The target was a DUF952 domain-containing protein from Streptomyces.

Target sequence: MLFHVVPLDDWLHAPDRPYAPRALAEEGFIPCTADEELALAVADAHFRDAVGPVMALMIDERRLDARVCWEPAPRIHGRVNRSAVAGMLEVRRDADGRAVEFALWS

Starting nanobody, numbered sequentially along the chain: QVQLQESGGGLVQAGGSLRLSCAASGRTFGIFAMAWFRQTPGKEREFVAAIVWIGGTTLYADSVKGRLTISRGNAKNTVSLQMNVLKPDDTAVYYCAAFNPTGDVQYAYWGQGTQVTVSS

All structures, and all gains, losses and ties in binding described here, were computed rather than measured.

The first variant, F32Y in CDR1, was predicted to impair binding relative to the starting design. The binder's Phe32 had rested against the target's Met55, Met88 and Trp105, whereas the tyrosine version could not be placed reliably. Burying a hydroxyl among those nonpolar side chains may have been costly in this background. The starting design remained the incumbent, the best design so far.

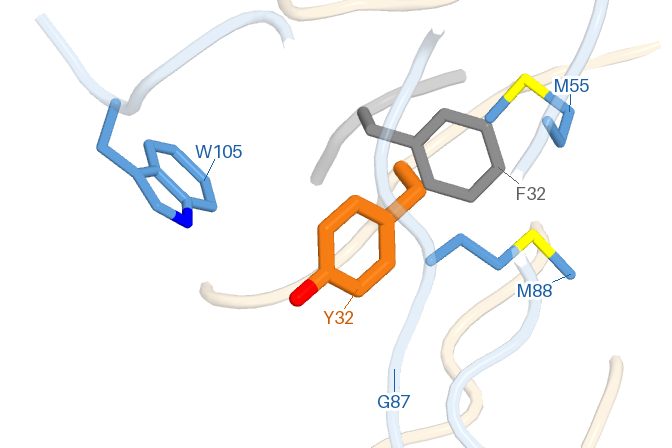
F32Y, with the old side chain in gray, the new one in orange, and target residues Met55, Gly87, Met88 and Trp105 in blue. Dashes in these pictures mark polar contacts in a single prediction; some don't hold up in repeat predictions, and the text doesn't count them.

With G55L in CDR2, predicted affinity was higher, and the variant became the incumbent. Glycine had made no consistent contact, but leucine reached the target's Glu90 and Ala103. The binder's Val52 also met Glu90, and its Thr57 formed a hydrogen bond to that residue. The closer fit of CDR2 apparently outweighed a loss in CDR3, where Tyr107 left the target's Val85 and Met88.

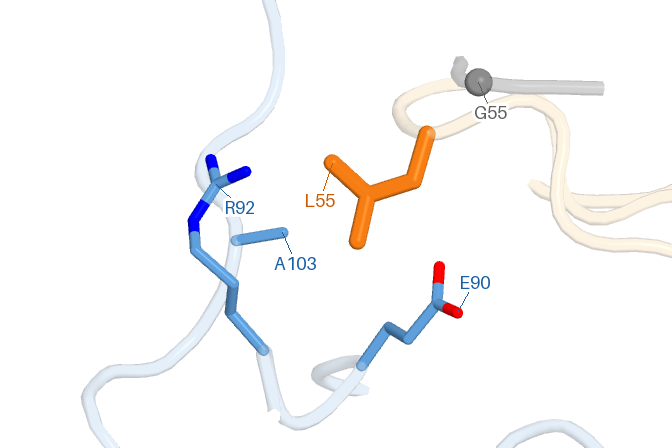
G55L beside the target's Glu90, Arg92 and Ala103.

L55W, at the same position, came out behind the new incumbent in the prediction. Leucine's fit against the target's Glu90 and Ala103 gave way to an uncertain binding arrangement. Tryptophan's broad, rigid ring may have been hard to accommodate there.

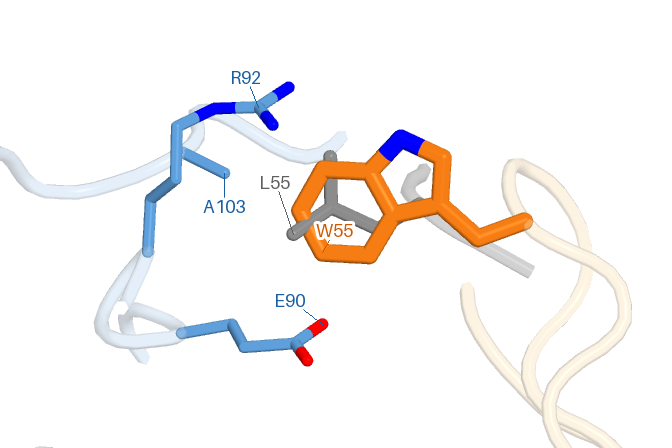
L55W with target residues Glu90, Arg92 and Ala103.

Computed binding went down sharply with V52H, also in CDR2. Valine had been tucked against the target's Pro53 and Glu90, and no dependable complex emerged with histidine. A larger, more polar ring probably suited this spot less well than a compact hydrocarbon.

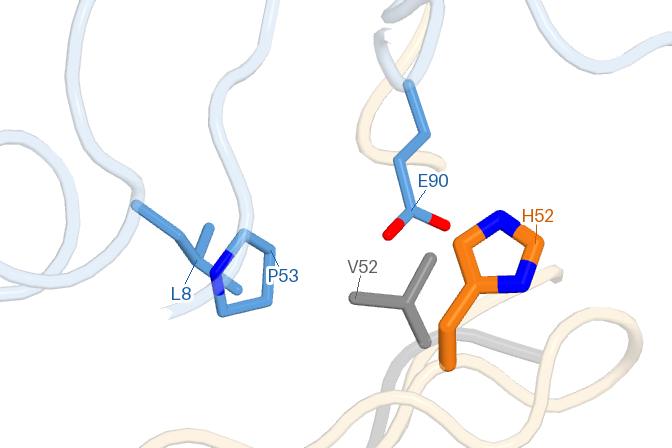
V52H laid onto the earlier design's pose, near the target's Leu8, Pro53 and Glu90.

The CDR2 edit L59F was predicted to impair binding greatly. Leucine had lain against the target's Leu8, Asp9 and Pro53, while the variant's position on the target was unclear. Phenylalanine is also hydrophobic, so size or shape was the likelier problem.

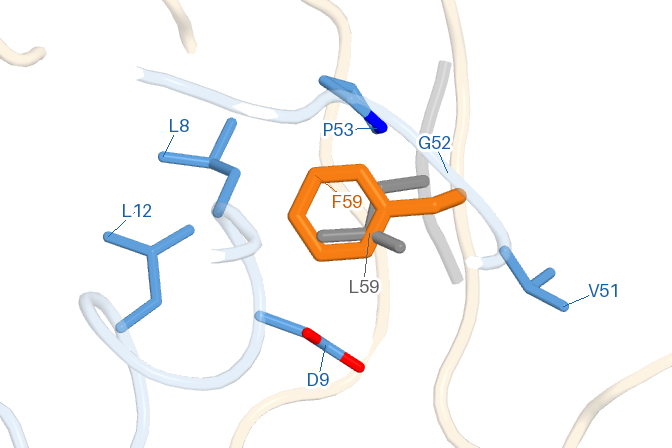
L59F among target residues Leu8, Asp9, Leu12, Val51, Gly52 and Pro53.

For the paired CDR2 edits L55F/T57A, predicted affinity was much lower. Phenylalanine replaced the leucine that met the target's Glu90 and Ala103. Alanine replaced a threonine that touched the target's Pro53 and hydrogen-bonded to Glu90. Either the added bulk or the missing hydroxyl could have mattered, but the variant had no trustworthy structure and neither edit was tried alone.

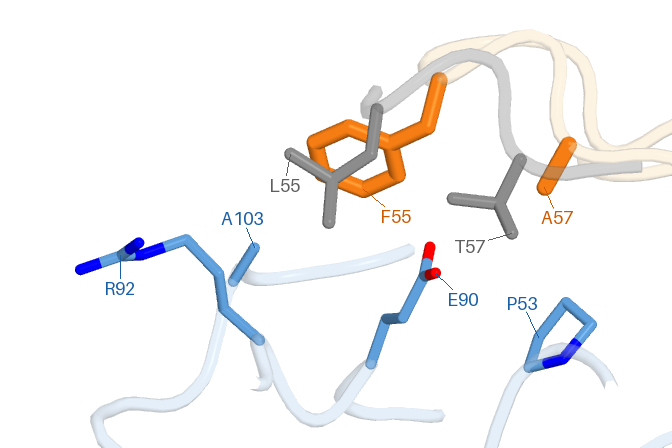
L55F/T57A with the target's Pro53, Glu90, Arg92 and Ala103.

I54Q/F99R, spanning CDR2 and CDR3, came out far behind in the prediction. The binder's Ile54 had contacted the target's Leu104 and Trp105, and its Phe99 had covered the target's Leu12. The variant could not be positioned with confidence. Putting polar or charged groups against these greasy patches was plausibly unfavorable, though the loss could not be assigned to either edit.

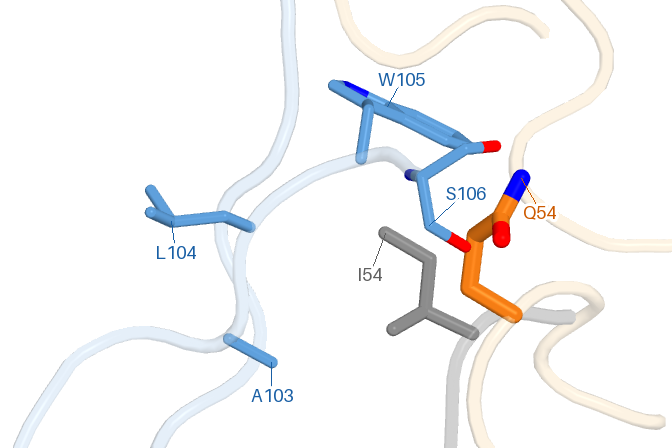
I54Q laid onto the earlier design's pose, beside the target's Ala103, Leu104, Trp105 and Ser106.

Back in CDR2, L55V lowered predicted affinity. Valine is shorter than leucine and branches closer to the backbone, so it may have been unable to sit against the target's Glu90 and Ala103 in the same way. The modelled complex was too uncertain to confirm this.

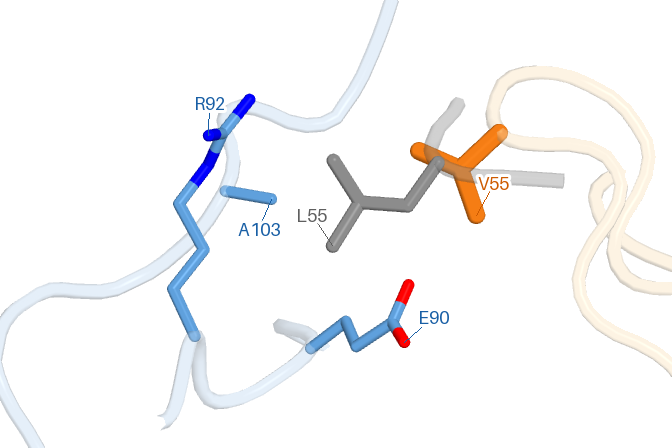
L55V near target residues Glu90, Arg92 and Ala103.

L55D left computed binding about the same. Aspartate put a negative charge near the target's Glu90, which lost its contact with the binder's Val52 and its hydrogen bond to Thr57. The target's Trp105 traded the binder's Ile54 for Pro101. These contacts did not readily explain a tie, but the result suggested that hydrophobicity was not essential at position 55. Leucine stayed in the incumbent.

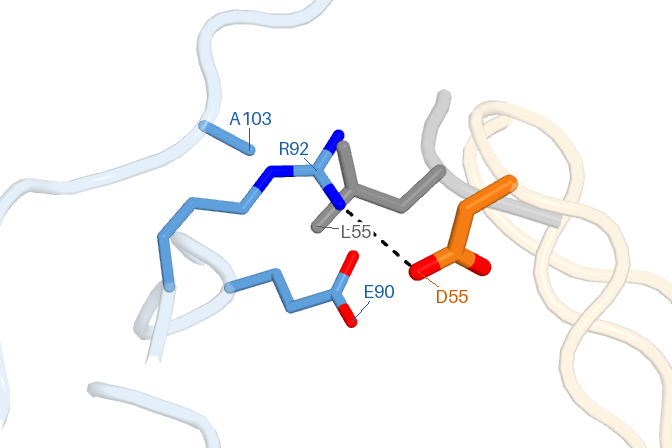
L55D alongside the target's Glu90, Arg92 and Ala103.

Predicted affinity fell steeply with T58W in CDR2. Threonine had only grazed the target's Pro53, and the tryptophan variant had no reliable placement. So slight a contact could not account for the drop, although a large ring might have disturbed the neighboring binder residues 57 and 59.

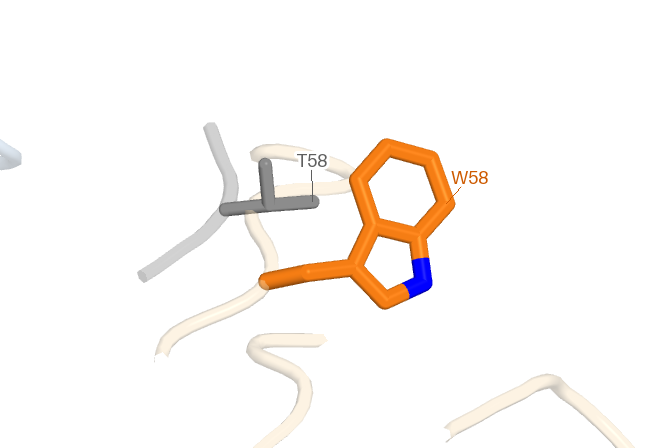
T58W, with no target residue close enough to be drawn.

F32Y/T102V, in CDR1 and CDR3, was predicted to improve binding, and both edits entered the incumbent. Tyr32 kept phenylalanine's contacts with the target's Met55 and Met88, left Trp105 and formed a hydrogen bond to Trp11. Binder position 102 stayed peripheral, brushing the target's Ala86 as threonine and its Arg63 and Val85 as valine. The binder's Val52 gained the target's Met55, and its Leu55 gained Arg92. Meanwhile, binder residues Phe37, Glu44 and Leu59 lost their packing against the target's Leu12, Arg17 and Pro53, respectively.

F32Y alone had lowered predicted affinity in the starting design, but here both G55L and T102V accompanied it. One reading is that this setting let the hydroxyl find a partner. T102V was never tried separately, so the gain belonged to the pair.

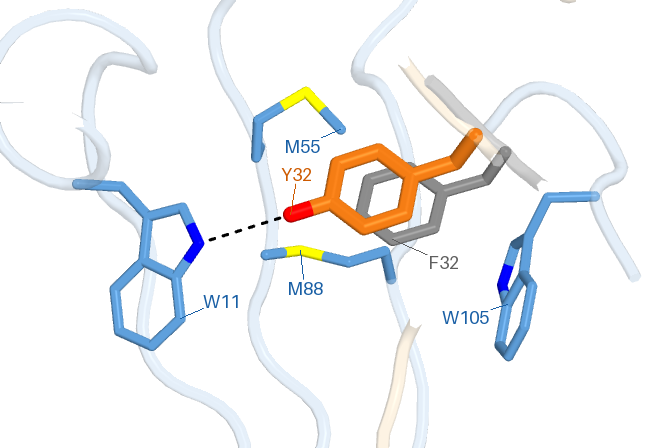
F32Y with target residues Trp11, Met55, Met88 and Trp105.

The CDR1 edit F29D came out roughly level in the prediction and was not carried forward. Phe29 had touched the target's Ser106 in the starting design but had no lasting contact in the incumbent. Aspartate made none either, consistent with a position that now contributed little to the interface.

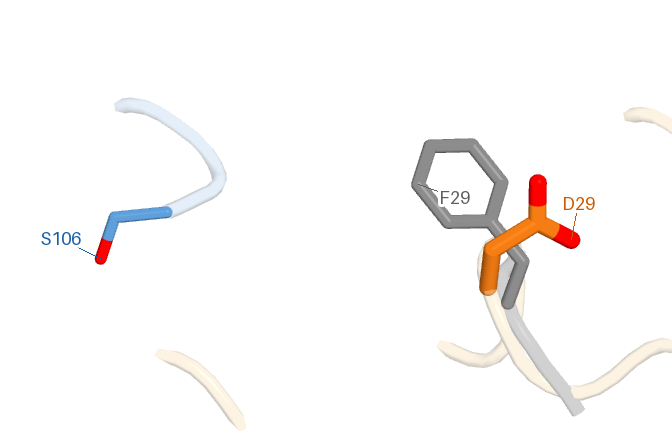
F29D and the target's Ser106.

With L59W in CDR2, computed binding went down a long way. The incumbent's leucine still met the target's Leu8 and Asp9, whereas tryptophan yielded no convincing complex. Taken with the phenylalanine variant, this suggested that the site had little room for an aromatic ring.

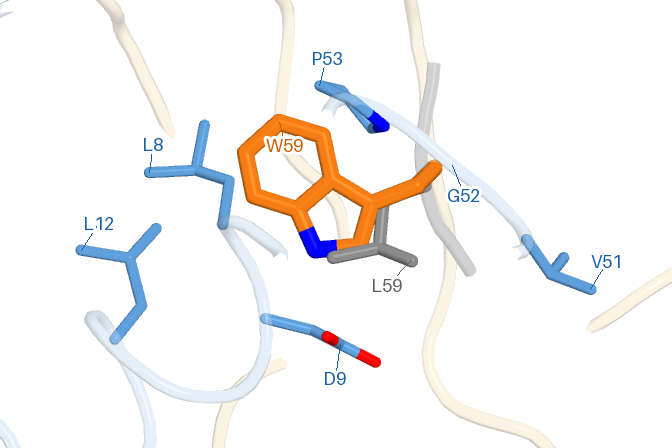
L59W among the target's Leu8, Asp9, Leu12, Val51, Gly52 and Pro53.

Y32D in CDR1 was predicted to impair binding severely. It removed the ring that lay against the target's Met55 and Met88, along with the hydroxyl that could reach Trp11. The resulting arrangement was uncertain, but a short, charged side chain was probably a poor match for the methionines.

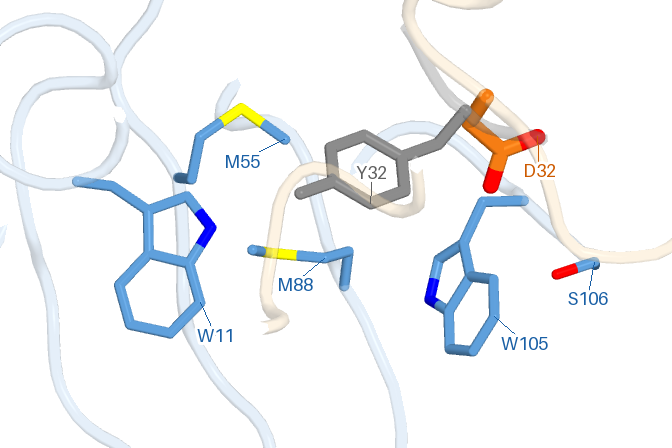
Y32D laid onto the earlier design's pose, with target residues Trp11, Met55, Met88, Trp105 and Ser106.

The prediction put T58Y, in CDR2, far behind the incumbent. Threonine had made only glancing contact with the target's Gly52 and Pro53, and the variant could not be placed securely. As with tryptophan, direct contacts offered little explanation, and an effect on the shape of CDR2 remained a guess.

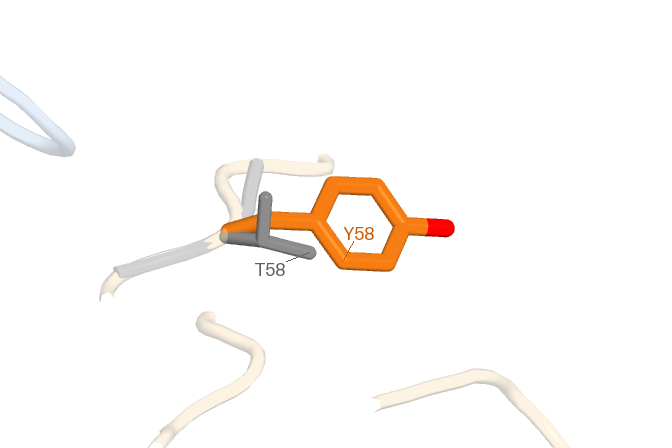
T58Y laid onto the earlier design's pose, with no target residue near enough to be drawn.

T57S in CDR2 gave much higher predicted affinity and joined the incumbent. Serine lacks threonine's methyl group, yet it kept both the contact with the target's Pro53 and the hydrogen bond to Glu90. The binder shifted on the target, and its Tyr32 exchanged the hydrogen bond to Trp11 for bonds to the backbone of the target's Glu90 and Ala103, while also meeting Leu89. The binder's Pro101 left the target's Gly87. Trimming the methyl may have let the nanobody settle so that CDR1 was better anchored.

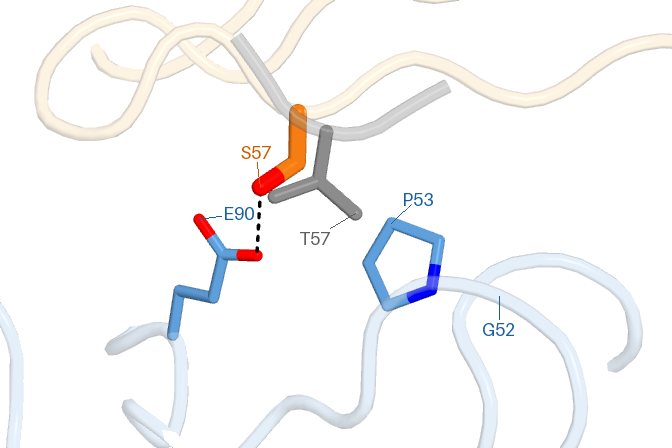
T57S beside target residues Gly52, Pro53 and Glu90.

Computed binding dropped heavily with Y107S in CDR3. Tyrosine had leaned on the target's Trp11 and Arg82, and serine kept only Arg82. The binder's Tyr32 regained its hydrogen bond to Trp11 but lost the target's Met55, Leu89 and the bond to the Glu90 backbone. New contacts from binder residues Phe99 and Pro101 to the target's Pro15 and Val85 apparently did not compensate. The ring at 107 may therefore have helped hold the wider interface in place.

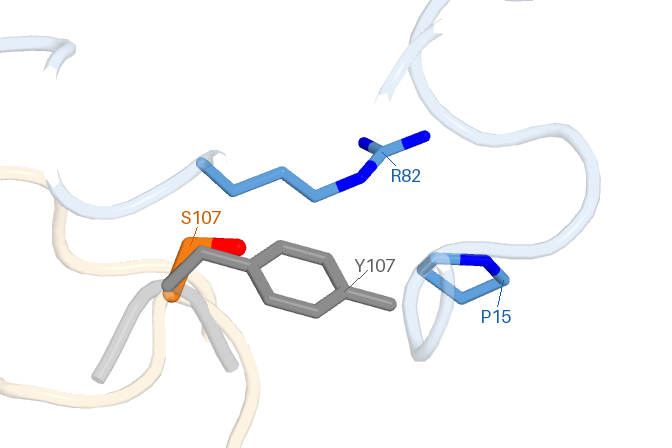
Y107S with the target's Pro15 and Arg82, showing the old binder laid onto the new pose.

For L59P in CDR2, predicted affinity was far lower. Proline retained leucine's contacts with the target's Leu8 and Pro53 but lost Asp9. The binder shifted, and its Tyr32 again lost the target's Met55, Leu89 and the hydrogen bond to the Glu90 backbone. Proline restricts the backbone and lacks an amide hydrogen, so a local distortion may have spread across the interface.

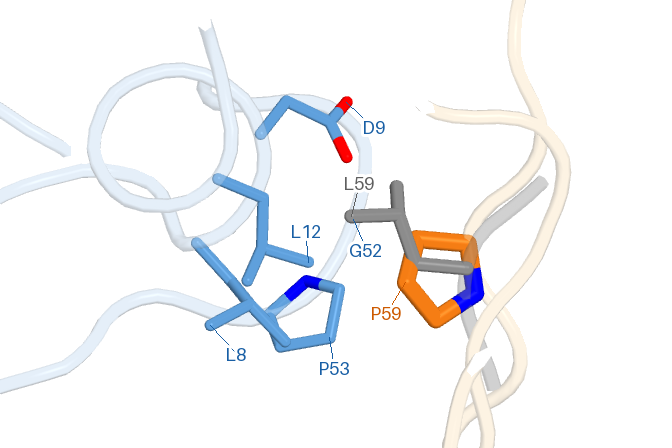
L59P near target residues Leu8, Asp9, Leu12, Gly52 and Pro53.

The best design overall carried F32Y/G55L/T57S/T102V. Its predicted affinity was far higher than that of the starting nanobody, and its interface was modelled with confidence.

Final sequence: QVQLQESGGGLVQAGGSLRLSCAASGRTFGIYAMAWFRQTPGKEREFVAAIVWILGSTLYADSVKGRLTISRGNAKNTVSLQMNVLKPDDTAVYYCAAFNPVGDVQYAYWGQGTQVTVSS

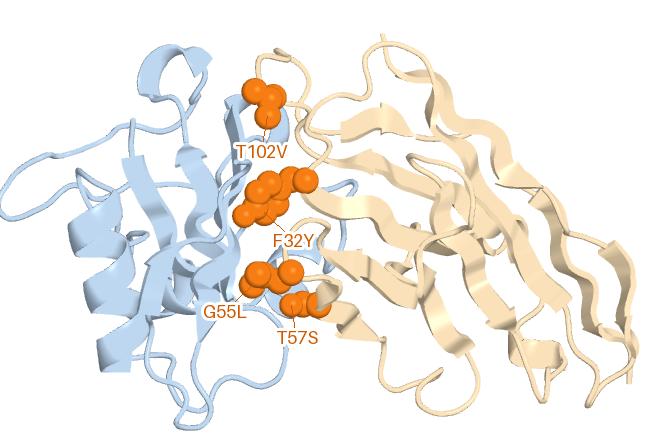
The whole final complex, with the target in pale blue, the binder in pale orange and the side chains that differ from the start as orange spheres.

For this target, the predictions favored closely fitted hydrophobic contacts supported by well-placed hydroxyls. In the company of the other retained edits, binder position 32 suited tyrosine, with its ring against the target's Met55, Met88 and Leu89 and hydrogen bonds to the backbone of Glu90 and Ala103. Position 107 favored tyrosine over a small polar residue against the target's Trp11 and Arg82.

In CDR2, the predictions favored modest side chains: valine at 52 and serine at 57 against the target's Pro53 and Glu90, and leucine at 59 against its Leu8, Asp9 and Pro53. Leucine at 55 covered the target's Glu90, Arg92 and Ala103, although aspartate had tied with it in an earlier background. The binder's Ile54 and Phe99 supplied nonpolar contacts around the target's Trp105 and Leu12, respectively, but were only edited together. The framework took part too, though no edit tested it: Phe37, Phe47 and Trp110 covered the target's Leu12 and Pro15, while Glu44 and Arg45 formed salt bridges with its Arg17 and Asp16.

The predictions disfavored aromatic rings at binder positions 52, 55, 58 and 59, valine at 55, proline at 59, aspartate at 32, serine at 107, and the paired polar replacements at 54 and 99. They also favored judging each edit in context, since F32Y fared differently in different backgrounds, and removing a single methyl in CDR2 rearranged the modelled contacts of CDR1.